Biochemist: The target is a bacterial protein containing a DUF4145 domain, and the binder is a 69-residue minibinder. Where do they meet?

Target: MPESTFFSAQQLASGLQRIVDDSLKPSSEIAPSRGEPVIYMAMVRGTRGYIEKVSHQINGTYANGWYDACAVMLRRLLETLIIECYEAHGIEKRIKDSDGNYFFLRDLVDVAIKETSWTLGRNVRSALPKLKDIGDKSAHSRRYNAHREDIDKLSREVRDVIQELLVLAKLK

Starting binder: SLARRLAADPGVQRVIFDFYRYFRENRGTMSPSEYFQYADILDSFGAFFDYALGMDPDEFEAFLDRFLR

Co-folded model of the target and the binder:
């Protein structure tokens, strides 16, 4: 992508995101002052720069009570880790359409669960659809407000999923 | 409202359209890191259009696809 096109889009996205964020109220729930982070940074250290950066941002949104943003970023990370798994196994063509493009986002979880080149743990197979669902609902911040409990009830599952996908992607 | 005016602004739409066009034309060679960065930008645009115009993600994708003709 041309650097000027990317830079312009990135700057516009930041400005528009600020307008959206300014229109949203933080959750009325008190953010934990000493709660455990969603992602233990030791799990992602040394994997890839973008994985470390986004994991830090996920923890920041959680600590500040922005649970919709947290859920959206979690879903995006999990879907990208699935792509990393396919590439690490040399089977990325299985998640590309006839034009050679990656499937649109909603199908990646279902495809990864059915993938015959690996076996996901039972807990991971049950957790991936739940995490995707919360992230999809949170993308419509005016119609759905994720609560701290929505993230907290899945936090162990999040860590298990991320750890298993990182191992499968040969990044740990 | 300001949000509705920005969503209709030709300059704003051109930036979004040029970005989306490159995304669609180059998606066959996209690395996972590039996929994350570009999808994150598209999510931000989609959230804004949902806020400004009430578009869900499928409606936003259809809107963007009309610009690619």
């Amino acid at each position: 992508m041309p650097e000027s096109t990317f830079f312009s889009a990135q700057q516009l996205a930041s400005g528009l995101q600020r307008i959206v964020d300014d229109s949203l109220k933080p959750s009325s729930e008190i953010a934990p002052s000493r709660g455990e982070p969603v992602i233990y940074m030791a799990m992602v250290r040394g994997t890839r720069g973008y994985i470390e950066k986004v994991s830090h941002q996920i923890n920041g949104t959680y600590a500040n009570g922005w649970y919709d943003a947290c859920a959206v970023m979690l879903r995006r990370l999990l879907e990208t880790l699935i792509i990393e798994c396919y590439e690490a196994h040399g089977i990325e063509k299985r998640i590309k359409d006839s034009d050679g493009n990656y499937f649109f986002l909603r199908d990646l979880v279902d495809v990864a669960i059915k993938e015959t080149s690996w076996t996901l743990g039972r807990n991971v197979r049950s957790a991936l659809p739940k995490l995707k669902d919360i992230g999809d609902k949170s993308a419509h911040s005016r119609r759905y407000n994720a609560h701290r409990e929505d993230i907290d009830k899945l936090s162990r599952e999040v860590r298990d999923v991320i750890q298993e996908l990182l191992v499968l992607a040969k990044l740990k | 409202s300001l949000a509705r005016r920005l969503a209709a602004d030709p300059g704003v739409q051109r930036v979004i359209f040029d970005f989306y066009r490159y995304f669609r034309e180059n998606r066959g060679t996209m690395s996972p890191s590039e996929y994350f960065q570009y999808a994150d930008i598209l999510d931000s645009f989609g959230a804004f259009f949902d806020y400004a115009l009430g578009m869900d993600p499928d409606e936003f994708e259809a809107f963007l696809d009309r610009f690619l003709r």

Structural biologist: On a mostly helical surface with a few adjoining loops, contacted mainly by the binder's second and third helices. All structures and outcomes here are computed predictions, with no binding measurements behind them. Each round makes swaps in the parent, the best design so far.

Biochemist: What does F23W/D50P do?

Structural biologist: It ranks worse, and no reliable pose emerges. Binder Phe23 only grazes target Met1, while Asp50 rests on target His140. Proline may disrupt helix 3, but the bulkier tryptophan could also contribute.

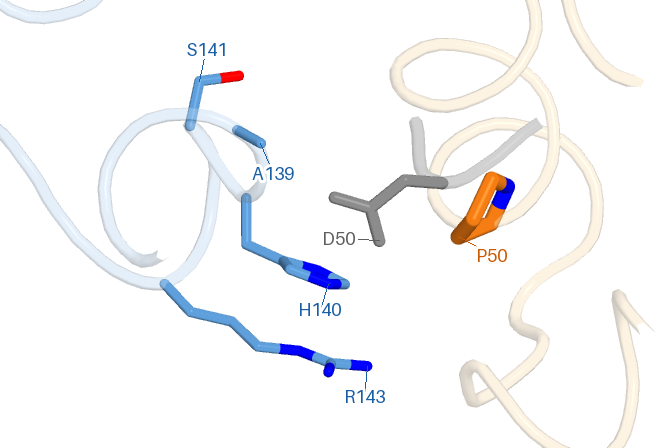
D50P overlaid on the parent's pose near target His140 and Arg143, with the old side chain gray, the new one orange and target residues blue. Dashes in these pictures mark polar contacts in a single prediction; the text follows the consensus of the predictions, so the two can differ.

Biochemist: And F23I/F45K/Y51D?

Structural biologist: Computed binding goes down, again without a dependable pose. Binder Phe45 covers target Ala9, Leu12, Ala13 and Leu16, and Tyr51 lies against Val20 and Ser23. Putting charges on this largely nonpolar strip probably costs more than changing peripheral Phe23.

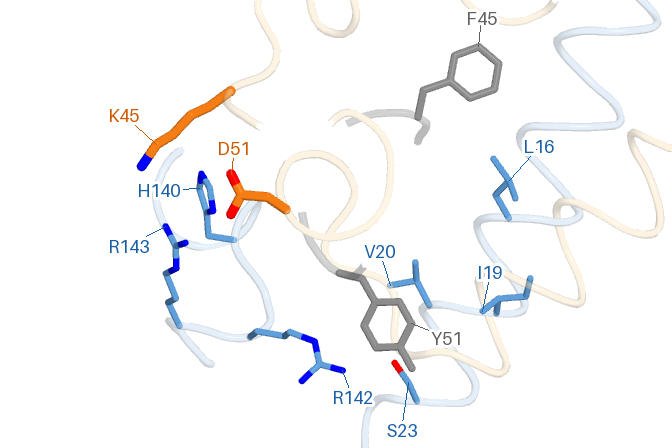
F45K/Y51D overlaid on the parent's pose, with target Leu16, Ile19, Val20 and Ser23.

Biochemist: How does V15S/F36E fare?

Structural biologist: It is predicted to impair binding, and the binder's placement becomes uncertain. Its Val15 touches target Ser8, Ala9 and Leu12, while Phe36 nestles among Tyr50, Val54, Arg76 and Thr80. Both swaps make a hydrophobic contact polar, so either could be responsible.

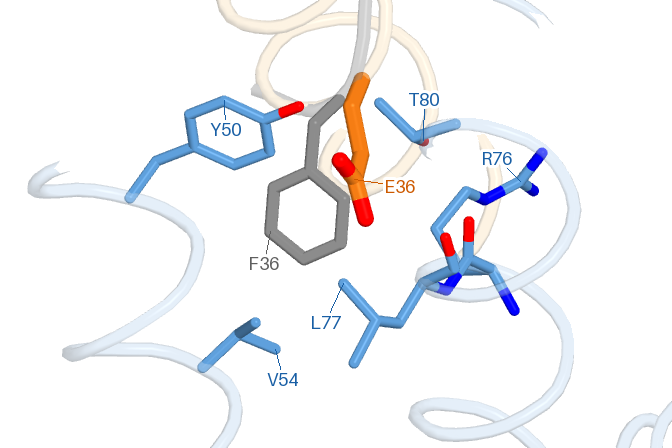
F36E overlaid on the parent's pose, with target Tyr50, Val54, Arg76 and Thr80.

Biochemist: What about R27K/A39R/D50E?

Structural biologist: That ranks better and becomes the parent. Binder Lys27 hydrogen-bonds to target Asn101, which arginine merely leaned on. The longer Glu50 forms a salt bridge with target Lys137, replacing the His140 contact. Arg39 only brushes target Arg76, where alanine packed, and binder Gly28 loses its backbone hydrogen bonds. The new polar pairings may outweigh those losses, though no swap is tested alone.

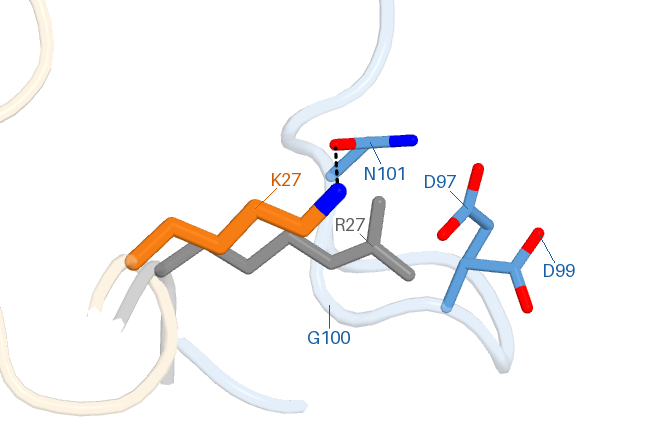
R27K beside target Asp99, Gly100 and Asn101.

Biochemist: What happens with G28S?

Structural biologist: It is predicted to boost binding, so it stays. Glycine and serine both make only glancing contact with target Lys96, leaving the gain unexplained by contacts. Serine might steady this part of helix 2 by restricting the backbone.

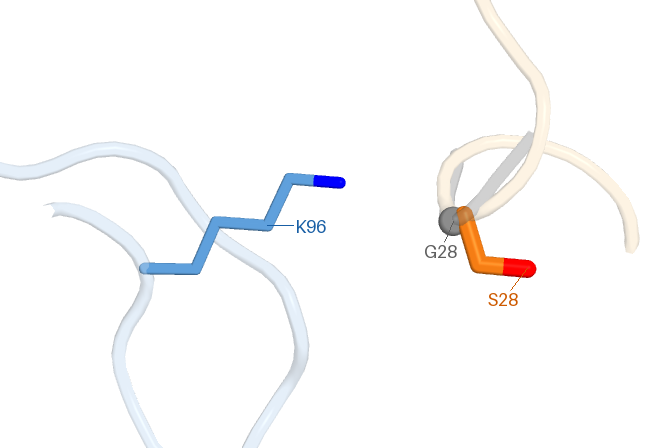
G28S beside target Lys96.

Biochemist: And P32A/I41M?

Structural biologist: It ranks far worse, with no trustworthy pose. Binder Pro32 sits against target Ile83, Glu84 and Glu87, and Ile41 fits among Phe6, Ala9 and Gln10. Alanine gives up a rigid ring and methionine replaces a branched side chain with a flexible one, so both patches may loosen.

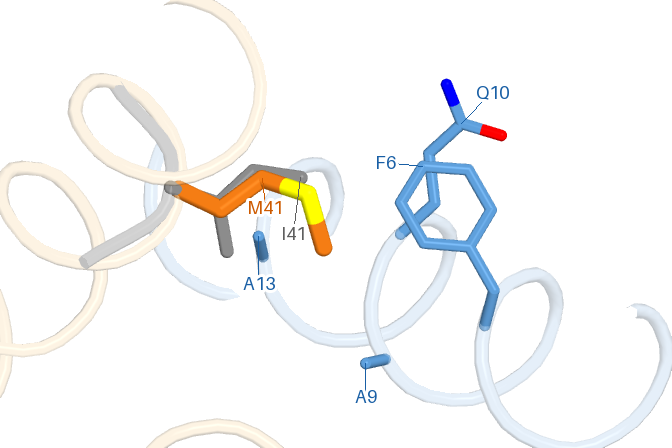
I41M with target Phe6, Ala9, Gln10 and Ala13.

Biochemist: What does F36L do alone?

Structural biologist: Computed binding goes down. Binder Leu36 keeps target Glu79, Thr80 and Ile83 but loses Tyr50 and Arg76, which the ring reached. Binder Gln37 also loses its packing, although Arg39 gains a salt bridge to target Glu79. In this parent, leucine seems to fill the site less completely.

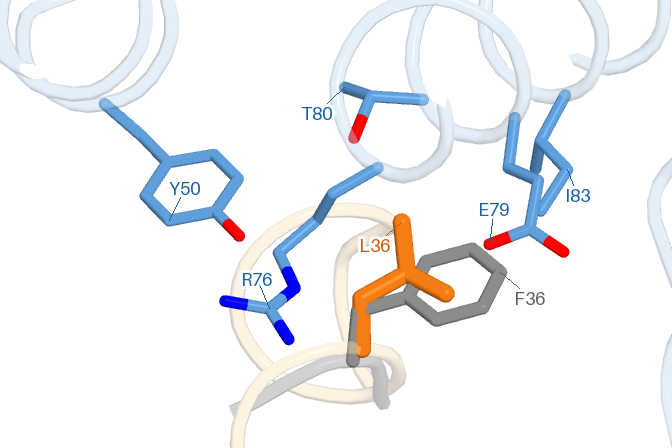
F36L among target Tyr50, Arg76, Glu79, Thr80 and Ile83.

Biochemist: How about S28T/F36I/F45R?

Structural biologist: That is predicted to diminish binding sharply, leaving no credible pose. Binder Ser28 has little contact to lose, but the others remove aromatic rings from two separate patches. A charged Arg45 facing target Leu12 and Leu16 is a plausible culprit, though it isn't isolated.

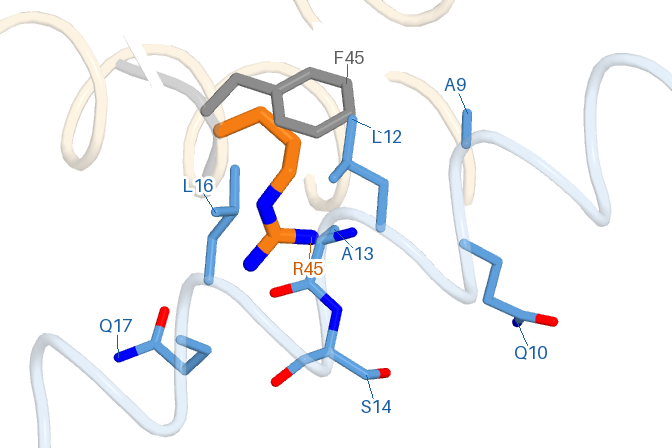
F45R overlaid on the parent's pose, with target Ala9, Leu12, Ala13 and Leu16.

Biochemist: And D40E/D43S/F48I?

Structural biologist: It ranks much worse, and the pose is unresolved. Binder Asp40 and Asp43 both form salt bridges with target Arg76, and Asp40 also hydrogen-bonds to Tyr50. Binder Phe48 covers target Leu16, Ile19 and Val20. Lengthening one acid, removing the other and shrinking the ring could disturb both charge pairing and packing.

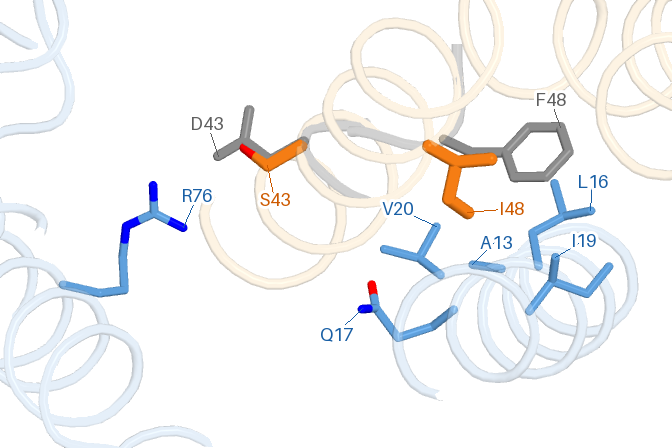
F48I/D43S overlaid on the parent's pose, with target Leu16, Ile19, Val20 and Arg76.

Biochemist: What comes of S33R/F36L/Q37E?

Structural biologist: The set is predicted to impair binding. Binder position 33 leaves target Tyr50 and brings a positive charge near Arg48. Leu36 holds only Thr80 and Ile83, while Glu37 skims Phe6 and loses Tyr50. Binder Asp40 also loses its hydrogen bond there, so a general retreat from target Tyr50 may be the cost.

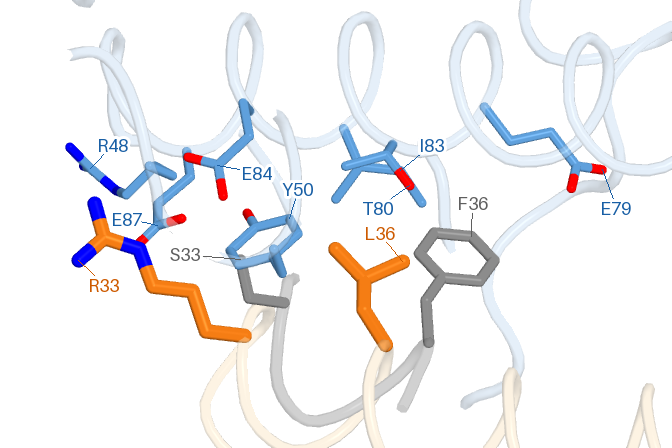
F36L/S33R near target Arg48, Tyr50, Thr80 and Ile83.

Biochemist: And Y22E/S33R?

Structural biologist: Computed binding goes down steeply, with no convincing pose. In the parent, binder Tyr22 touches target Pro2 and Ser33 touches Tyr50. Both become charged, but those modest contacts don't readily explain so large a drop.

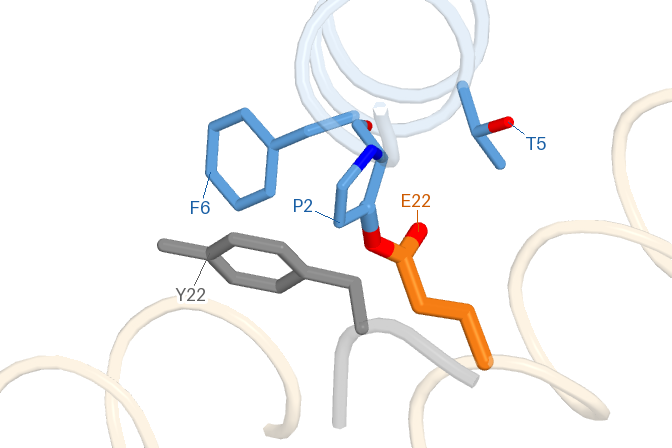
Y22E near target Pro2, Thr5 and Phe6.

Biochemist: What about L6M/F19Y/R39K?

Structural biologist: It ranks worse despite some added contact. Binder Met6 settles on target Leu16, which leucine only grazed, and Tyr19 adds Thr5 to its Phe6 and Ala9 contacts. Lys39, like arginine, puts positive charge near target Arg76. Binder Tyr51 trades target Ser23 for Leu24. None of this clearly accounts for the result.

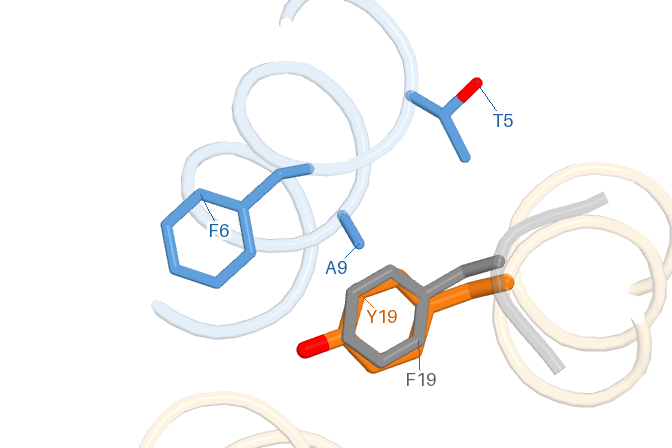
F19Y with target Thr5, Phe6 and Ala9.

Biochemist: How does V15I/Y22D/F36L compare?

Structural biologist: It is predicted to improve binding, and all three carry forward. Binder Ile15 keeps target Ser8, Ala9 and Leu12 with a slightly larger side chain. Asp22 gives up Pro2 and just brushes Thr5. This time Leu36 retains Tyr50 and Arg76 along with Thr80 and Ile83. Since F36L alone ranks worse, its companions probably either compensate or help it seat differently.

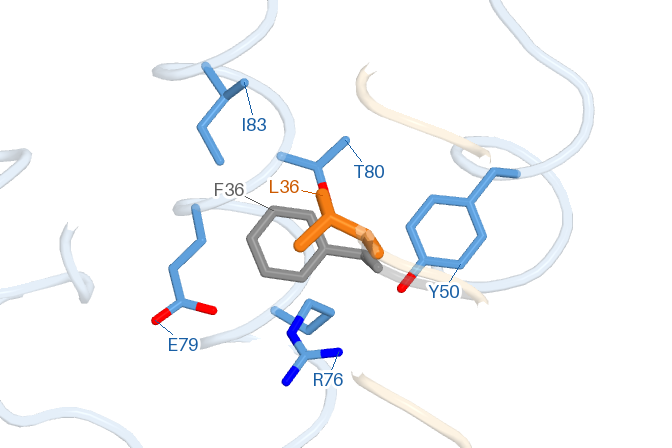
F36L with target Tyr50, Arg76, Thr80 and Ile83.

Biochemist: And F45L?

Structural biologist: That is predicted to diminish binding. Binder Phe45 spans target Ala9, Leu12, Ala13 and Leu16, whereas leucine reaches only Ala13. This single swap suggests that being hydrophobic is insufficient here, and that the ring's breadth matters.

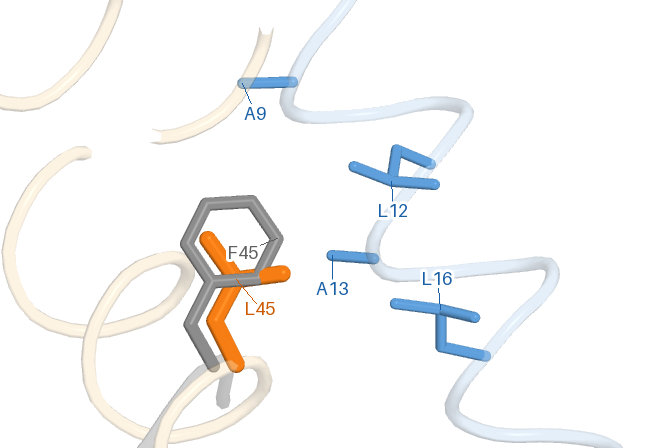
F45L facing target Ala9, Leu12, Ala13 and Leu16.

Biochemist: What does Q37E/S44Q/A47V give?

Structural biologist: Computed binding goes up, making this the parent. Binder Glu37 keeps target Phe6 and Tyr50. Gln44 exchanges serine's hydrogen bond to Gln17 for packing against Ala13 and Lys53, and Val47 reaches Met73, where alanine had no stable partner. Binder Met30 gains a backbone hydrogen bond to target Tyr102, while Lys27 loses its hydrogen bonds. Fuller packing along helix 3 may explain the gain.

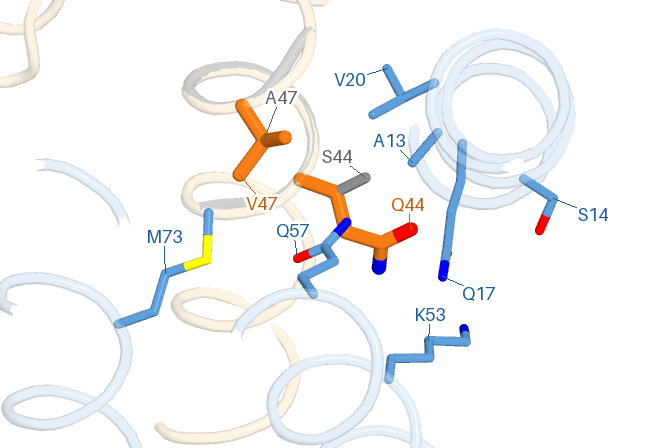
S44Q/A47V, with the old binder overlaid on the new pose, near target Ala13, Gln17, Lys53 and Met73.

Biochemist: And E59M?

Structural biologist: It ranks worse. Neither side chain at this helix 4 position has a lasting target contact, so the interface offers no explanation. Losing the charge might affect the binder itself.

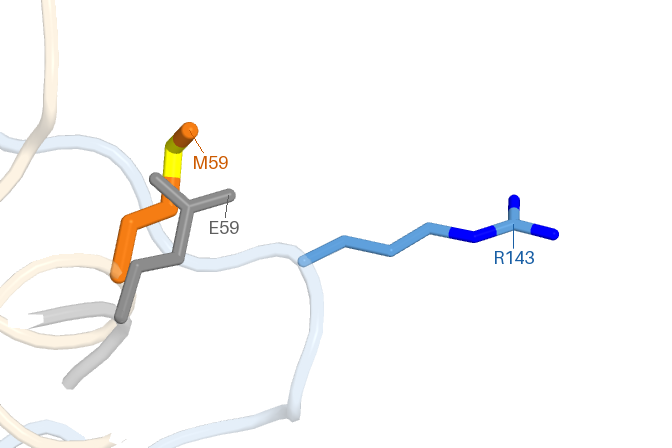
E59M with target Arg143.

Biochemist: What about S33R/D40A?

Structural biologist: The pair is predicted to boost binding and is kept. Binder Ser33, which by now hydrogen-bonds to target Glu87, becomes an arginine lying against Glu87 and Arg48. The acid may offset the nearby like charge. Ala40 preserves aspartate's packing on target Tyr50. Binder Ser28 and Ser31 gain backbone hydrogen bonds to target Lys96 and Tyr102, though Val47 leaves Met73. S33R also appears in two worse-ranked sets, so its value probably depends on context.

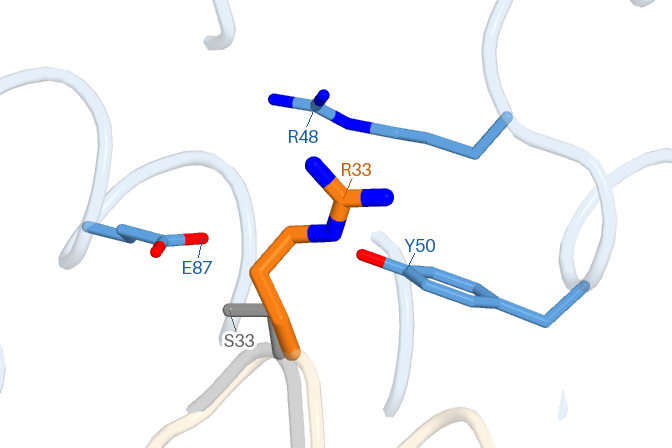
S33R near target Arg48, Tyr50 and Glu87.

Biochemist: And I16G/R33Q/F48V?

Structural biologist: It ranks far worse. Binder Gly16 loses isoleucine's contact with target Leu12 and may weaken helix 2. Val48 keeps Val20 and picks up Gln17, but loses Leu16 and Ile19. Gln33 stays on Glu87 and removes the like charge near Arg48. Any relief there seems outweighed by the lost hydrophobic packing.

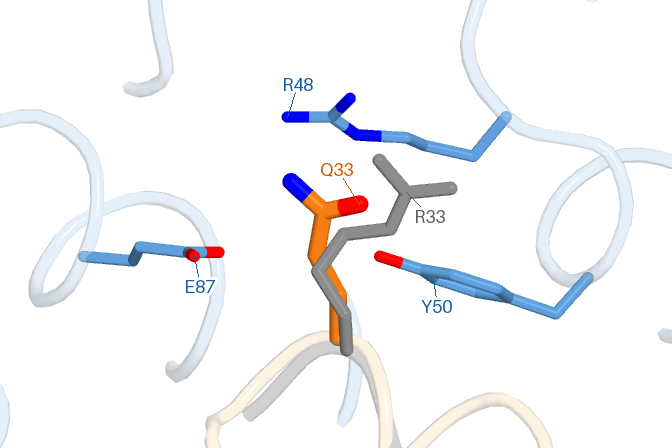
R33Q near target Arg48, Tyr50 and Glu87.

Biochemist: Which design comes out best overall?

Structural biologist: The parent produced by S33R/D40A. It ranks far better than the start, has a confidently predicted interface, and carries V15I/Y22D/R27K/G28S/S33R/F36L/Q37E/A39R/D40A/S44Q/A47V/D50E.

Its sequence: SLARRLAADPGVQRIIFDFYRDFRENKSTMSPREYLEYRAILDQFGVFFEYALGMDPDEFEAFLDRFLR

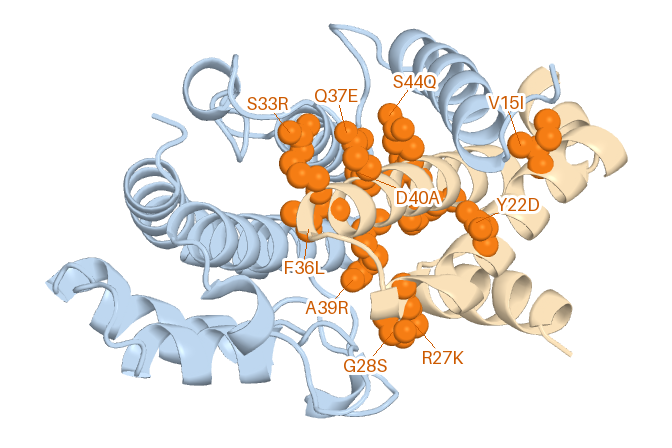
The whole final complex, with the target pale blue, the binder pale orange and side chains that differ from the start as orange spheres.

Biochemist: So what does this target want from a binder?

Structural biologist: The predictions favor broad hydrophobic coverage of the target helix running from Phe6 to Val20. Binder Val12, Ile15, Ile16, Phe19, Ile41, Phe45, Phe48 and Tyr51 provide it, with the clearest evidence for phenylalanine at 45.

On the neighboring patch, they favor a hydrophobic residue at binder position 36 that reaches target Tyr50, Thr80 and Ile83, with leucine's value depending on its companions. The best design also keeps Pro32 against target Glu87 and fills out helix 3 with Gln44 and Val47. Its salt bridges join binder Asp43 to target Arg76, Arg39 to Glu79 and Asp58 to Lys137, while the backbone around binder positions 28 to 31 hydrogen-bonds to target Lys96 and Tyr102.

The predictions argue against charged or smaller side chains at binder positions 45 and 48, polar ones at 15 and 36, and glycine or proline in the middle of the contacting helices. Most of those warnings come from combined swaps, so they are less certain than the preference for Phe45.